# Substitutions in a minibinder against a Bacteroidota aminotransferase

A tryptophan on a loop of the target, an aminotransferase from Bacteroidota, is the landmark of this site, and side chains of the 89-residue minibinder gather around it. All structures and binding outcomes here are computational estimates, and none has been measured.

Target sequence: MKIISSSGKGNFKLIKNDDEVCELVYTNWFLEKAKAVLNGNNIEIKPKNIWTSKVDIFKNKSQIGDITFNLKGHMVIRLEKENGKEFNYLLKNKAKWKLRFEVFNESEAHQFSLNSVNKWTKLNYDYDVEMADYNSEFEIEELLIYCGYAANLYLAIISAV

Starting binder: MDERTRQLMEAAVEATREYIERKGELEKLESLTASARRVEDDDGEERLVILVFIREKGSPNAPRVLRFAVKSDTVAEFREEFRANLEAL

Folding the sequences together gives this model.
Amino acid sequence: MKIISSSGKGNFKLIKNDDEVCELVYTNWFLEKAKAVLNGNNIEIKPKNIWTSKVDIFKNKSQIGDITFNLKGHMVIRLEKENGKEFNYLLKNKAKWKLRFEVFNESEAHQFSLNSVNKWTKLNYDYDVEMADYNSEFEIEELLIYCGYAANLYLAIISAV
Amino acid sequence: MDERTRQLMEAAVEATREYIERKGELEKLESLTASARRVEDDDGEERLVILVFIREKGSPNAPRVLRFAVKSDTVAEFREEFRANLEAL
Repeated sequence: MKIISSSGKGNFKLIKNDDEVCELVYTNWFLEKAKAVLNGNNIEIKPKNIWTSKVDIFKNKSQIGDITFNLKGHMVIRLEKENGKEFNYLLKNKAKWKLRFEVFNESEAHQFSLNSVNKWTKLNYDYDVEMADYNSEFEIEELLIYCGYAANLYLAIISAV
Repeated sequence: MDERTRQLMEAAVEATREYIERKGELEKLESLTASARRVEDDDGEERLVILVFIREKGSPNAPRVLRFAVKSDTVAEFREEFRANLEAL
């Protein structure tokens, strides 16, 4: 699978076996508000307010989670299933020759990684998805939408130098 | 960095500070900073993007980022466009 930048505004497509599965589109780029449709579900990701980098995740108009930063700069993706059970995923930036994010579940098991491929003149990168021992209550496609958004958010924040 | 870019960054920061002041929330503000990046848009043309970072007291490592692609010919026009986006919050 791949995350392919589809505009200079940070929109991206999720590609599986050369087919587009989903596109994340920023509907308000100023506020980083974005939408996607995945398997008939309407996903919306938008900031809570002007005072934090915390963003809320909505699925079919119901809030199902959020993305936050911890003090070490790792991003925490918190998701809730319909039965009220919560799951947390930790997205860590790893120092290497090129940009890489590693995604872990609550048991610290490595689920997958985003490996940057194209870094020229865009607000975000293209990523090759490298699978690890994936075992999650959520489809990989759904997590990749949230992780792609989180990667864009990370890149914007580190631009502050 | 050229003078126009500096002026755009200053205008964006000033507009953001004025918005926060108008909402009566300056006491929450740790800092306002800006940066500028050149990015390639969908038609291959390079475009300047101004980023504003709002840091809240007690949460300095998780700023709110505002992003605005410069479309205006003048700093004054840019300022008014930036203000309009803030007022739509």

That tryptophan, target W51, meets binder I20, E25, K28, L29, I54 and E56. The binder's strands also reach helical target residues W29, F30 and A156 to A160, while its second helix lies against F30. Each trial modifies the incumbent, the best design so far, and is compared with it.

## Trial 1: D41G

In silico, D41G should not appreciably alter affinity for the target. Binder D41, in the first strand, only grazes target G8, and glycine makes no steady contact, so there seems little to lose. The starting design remains the incumbent.

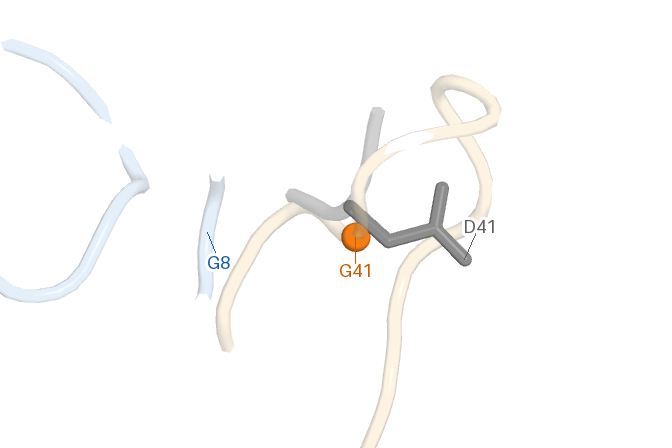
D41G beside target G8, with the old side chain in gray, the new in orange and the target in blue. Each close-up shows one of several predicted models, with close polar atoms joined by dashes; the text follows the consensus of the predictions, so the two can differ.

## Trial 2: E25P+E40N+V49N

Following E25P+E40N+V49N, the binder is predicted to bind about as strongly as before. Proline at loop position 25 gives up a hydrogen bond and most packing with target W51. In the binder's strands, N40 loses the backbone hydrogen bond to target T121, while asparagine at 49 meets target W29 as valine did. New packing of binder I54 and L89 on target I50 may offset the losses. The set is not kept.

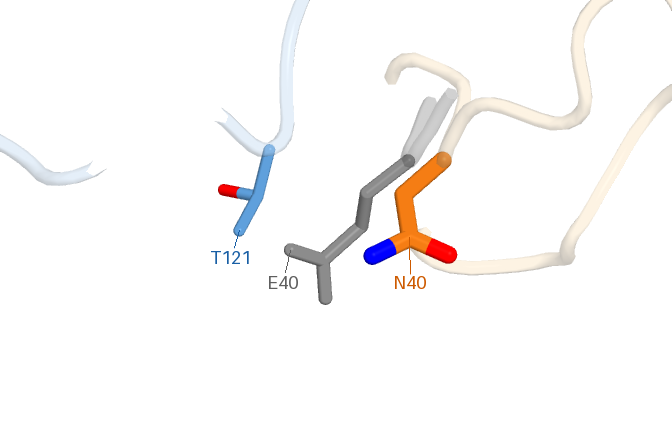
E40N with target T121.

## Trial 3: R64L

Under R64L, the modelled interface becomes neither clearly stronger nor weaker. The third-strand arginine hydrogen-bonds to the backbone of target N49, T52 and K54. Leucine's side chain cannot, but it stays against target P47 and I50 and adds L31, so nonpolar packing may compensate. The incumbent keeps R64.

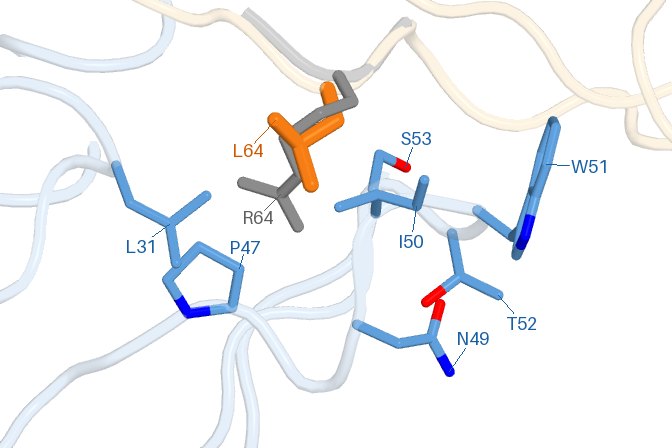
R64L among target L31, P47 and N49 to S53.

## Trial 4: N85W

N85W weakens predicted binding to the target. In the second helix, tryptophan retains asparagine's contact with target F30 and also reaches E32. Elsewhere, binder S35, D42 and R64 lose hydrogen bonds to the target backbone, suggesting that the bulky ring shifts how the binder sits. The substitution is dropped.

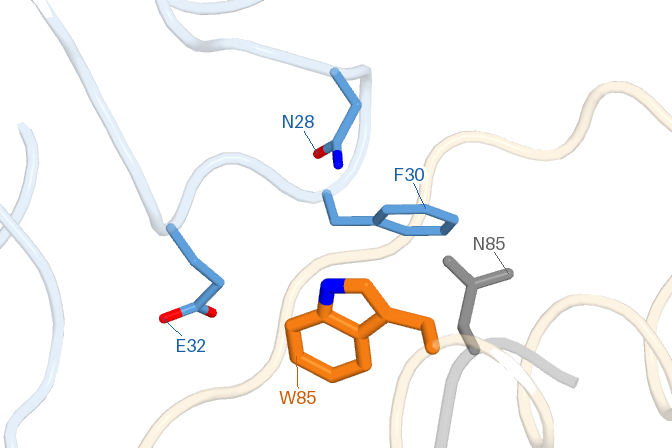
N85W near target N28, F30 and E32.

## Trial 5: F53V

In silico, F53V should leave affinity about the same. The second-strand phenylalanine covers target I157, S159 and A160, whereas the smaller valine reaches only A160. Binder L51 now also touches that alanine, perhaps making up for the missing ring. F53 stays.

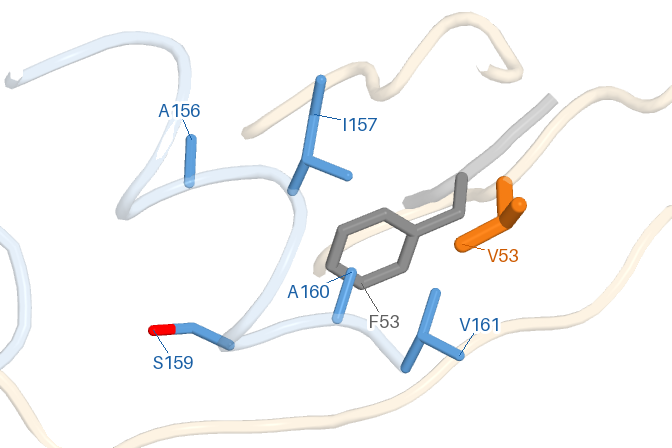
F53V facing target A156, I157 and S159 to V161.

## Trial 6: E10Q+S35T+E56Q

Following E10Q+S35T+E56Q, the binder is expected to hold the target about as well as before. Binder position 10, in the first helix, has no steady contact either way. Threonine at 35 loses serine's hydrogen bond to the target S159 backbone, while Q56, similar in shape to glutamate, still rests against target W51. The incumbent is unchanged.

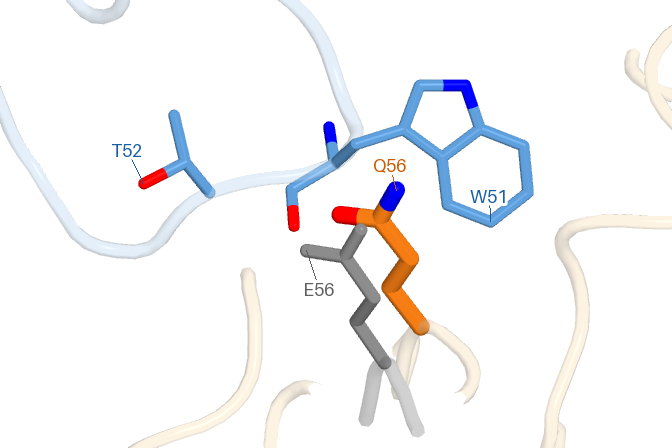
E56Q beside target W51 and T52.

## Trial 7: E40L

Under E40L, the interface should keep roughly the same strength. The binder's first strand loses its backbone hydrogen bond to target T121, and nearby binder D42 lets go of target S7 and G8. Together with trial 2, this suggests that the T121 bond is dispensable. Leucine is not adopted.

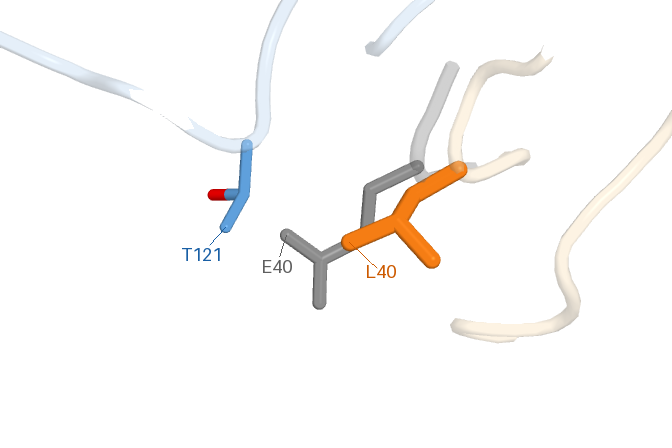
E40L with target T121.

## Trial 8: R67K

R67K strengthens predicted binding. In the third strand, lysine preserves arginine's salt bridge to target E32 and its packing on W29, though the backbone hydrogen bond with target F30 goes. Elsewhere, binder V39 gains target T121, and binder R37 now bonds to the backbone of target S159. The slimmer cation may let the sheet settle differently while still pairing with the acid. R67K enters the incumbent.

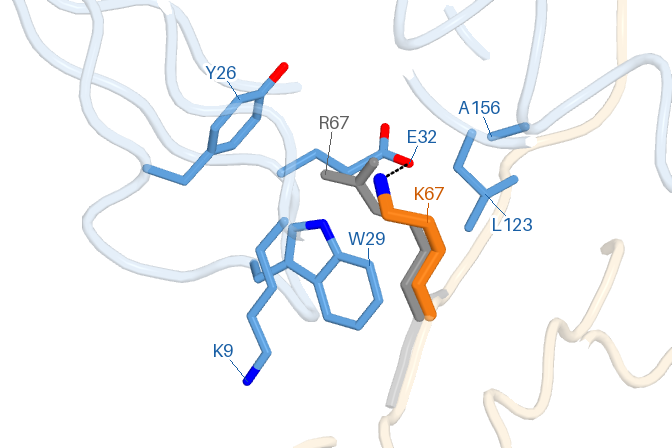
R67K with target residues including W29 and E32.

## Trial 9: A69V

In silico, A69V should lower affinity for the target. The third-strand alanine only brushes target W29, and valine packs against it, but binder A62 loses its backbone hydrogen bond with target F69. A branched side chain here may displace the strand and the loop before it. The incumbent retains A69.

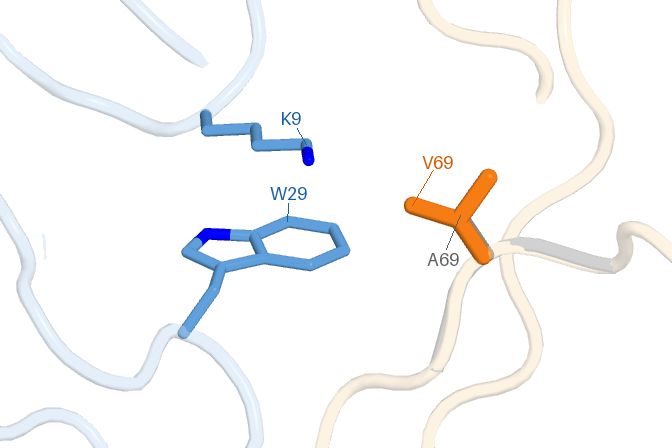
A69V near target K9 and W29.

## Trial 10: F82W

Following F82W, the binder is predicted to bind more strongly. Both rings pack on target F30 from the second helix, and binder K67 gains a hydrogen bond to the target W29 backbone. The broader indole plausibly covers the target's phenyl ring better. F82W is carried forward.

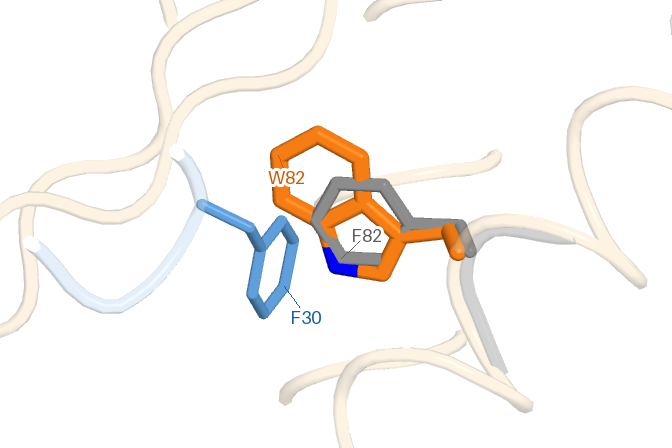
F82W against target F30.

## Trial 11: V39I

Under V39I, the computed interface becomes stronger. The first-strand valine touches target T121 and L123, and isoleucine, one carbon larger, also reaches G8, K9 and W29. Binder E40 gains a backbone hydrogen bond with target G8, and binder D41 a salt bridge to target K9. Filling this space appears to draw the strand against the target loop. V39I joins the incumbent.

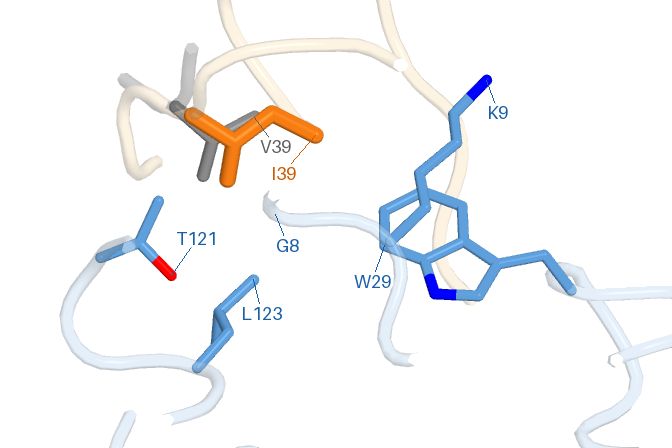
V39I among target G8, K9, W29, T121 and L123.

## Trial 12: R38T+R64Q+N85V

R38T+R64Q+N85V weakens modelled binding. Binder position 38 still only skims target T121, and V85 keeps contact with target F30. The shorter Q64 still bonds to the target backbone but no longer packs on target P47, and the binder loop at 61 to 63 loses hydrogen bonds to target T52, S53 and F69. That loosening may be the cost, though no single substitution can be blamed. All are discarded.

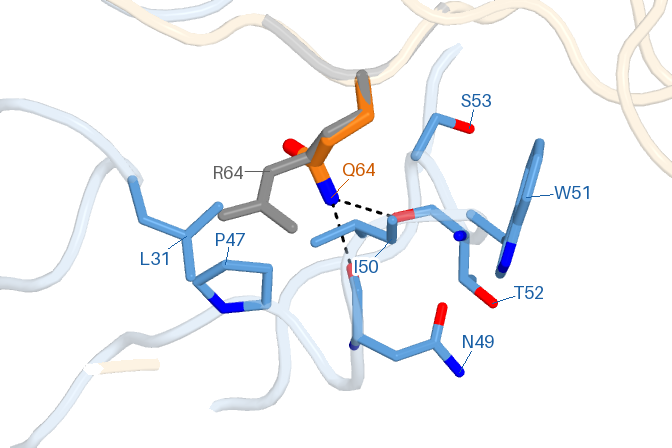
R64Q among target L31, P47 and N49 to S53.

## Trial 13: N61D+A62P+F68A

In silico, N61D+A62P+F68A should raise affinity. In the binder loop, D61 trades a hydrogen bond to target T52 for packing on target K54, whose charge complements it. Binder P62 keeps its contacts with target S53, F69 and I157, apart from the backbone bond to F69, and may stiffen the loop. In the third strand, A68 gives up most contact with target F30. The separate contributions are unresolved, and the whole set is carried forward.

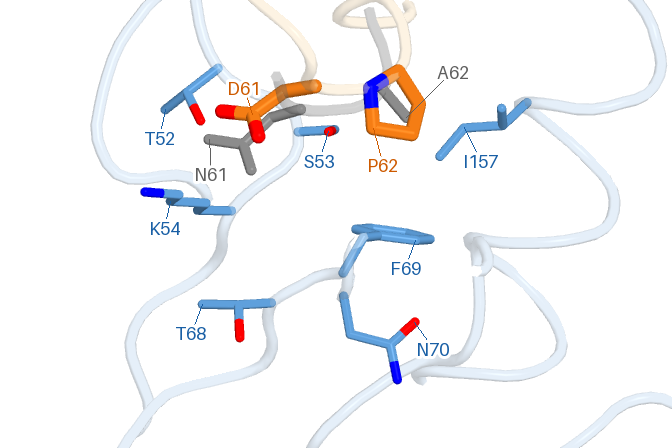
A62P and N61D with target residues including T52, S53, K54, F69 and I157.

## Trial 14: V49M+R55I+P63H

Following V49M+R55I+P63H, the binder is expected to bind far more weakly. In its second strand, M49 still meets target W29, and I55 loses arginine's faint contacts with target W51 and A160. Binder loop residue H63 packs on target I157. Meanwhile, binder I39 loses target G8 and K9, and binder E40 its backbone bond to G8. This may contribute, but the contacts do not readily explain so large a drop. The incumbent stands.

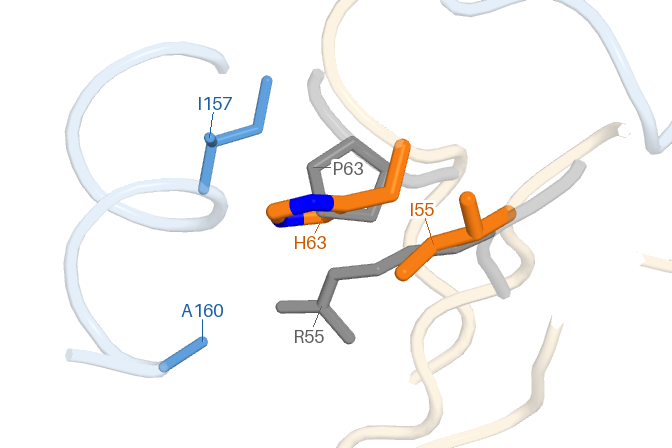
P63H and R55I with target I157 and A160.

## Trial 15: E25Q

Under E25Q, the predicted interface is about as strong as before. The binder's loop glutamate hydrogen-bonds to target W51, whereas neutral glutamine packs against it. As with proline in trial 2, the charge and the bond seem optional. E25 remains.

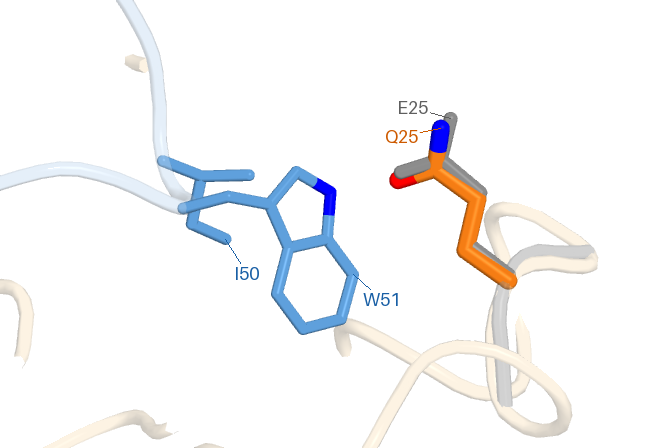
E25Q beside target I50 and W51.

## Trial 16: K28I+D42Q+F53H

K28I+D42Q+F53H greatly weakens computed binding. In the binder's loops, I28 keeps contact with target W51, while Q42 loses the hydrogen bond to target S7. Binder H53 stays on target A160 and bonds to the I157 backbone, but leaves S159. Binder I39 also loses target W29. A polar ring may suit the largely nonpolar patch around target A160 poorly, although its effect is not isolated. The set is rejected.

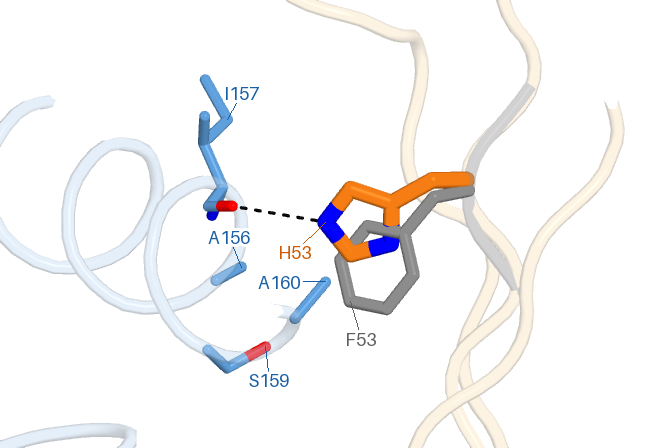
F53H facing target A156, I157, S159 and A160.

## Trial 17: I20A+E56Y+P62Q

In silico, I20A+E56Y+P62Q should lower affinity. Binder A20 still touches target W51 from the first helix, and the large second-strand Y56 spreads across target I50 to S53. Packing on W51 rearranges, with binder Y19, K23 and E25 replacing K28 and L29. Binder Q62 loses proline's backbone bond to target S53 and its contact with I157, which may outweigh the gains. None is kept.

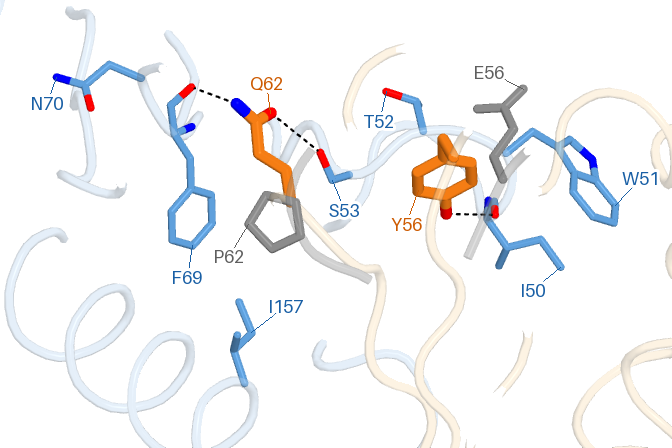
E56Y and P62Q with target residues including I50 to S53, F69 and I157.

## The design with V39I+N61D+A62P+R67K+F68A+F82W

The overall best design is the incumbent from trial 13. It is predicted to bind far better than the start, with a confidently modelled interface.

Final binder: MDERTRQLMEAAVEATREYIERKGELEKLESLTASARRIEDDDGEERLVILVFIREKGSPDPPRVLKAAVKSDTVAEFREEWRANLEAL

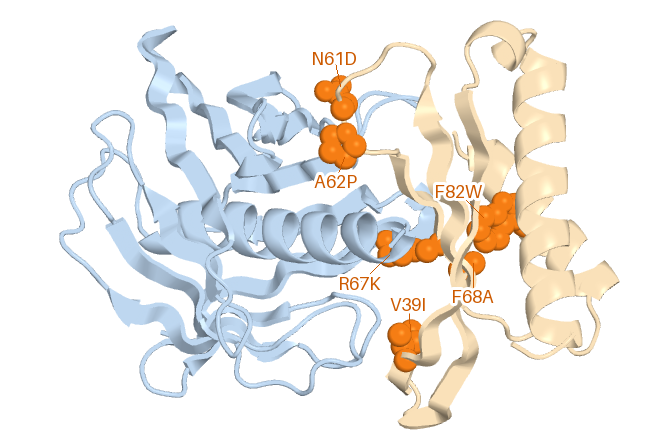
The whole final complex, with the target pale blue, the binder pale orange and side chains that differ from the start as orange spheres.

## What this target wants from a binder

The predictions favor well-fitted packing around target W29 and F30. On the binder, that means isoleucine at 39 to span target W29, G8 and K9, lysine at 67 to lie on W29 and pair with target E32, and tryptophan at 82 against F30, alongside binder L66 and L86. Aspartate at 61 and proline at 62 are favored in combination with alanine at 68. Target I50 and W51 take a mostly nonpolar surround, including binder Y19, I20, L29 and I54, with latitude at 25. Facing target A160, binder position 53 accepts phenylalanine or valine.

The predictions disfavor valine at binder 69 and tryptophan at 85, although both add local contact. They also disfavor combinations that loosen the binder's first strand or its loop at 61 to 63, and histidine at 53 is suspect, though seen only with other substitutions. Added bulk appears to help when the hydrogen bonds elsewhere in the interface survive it.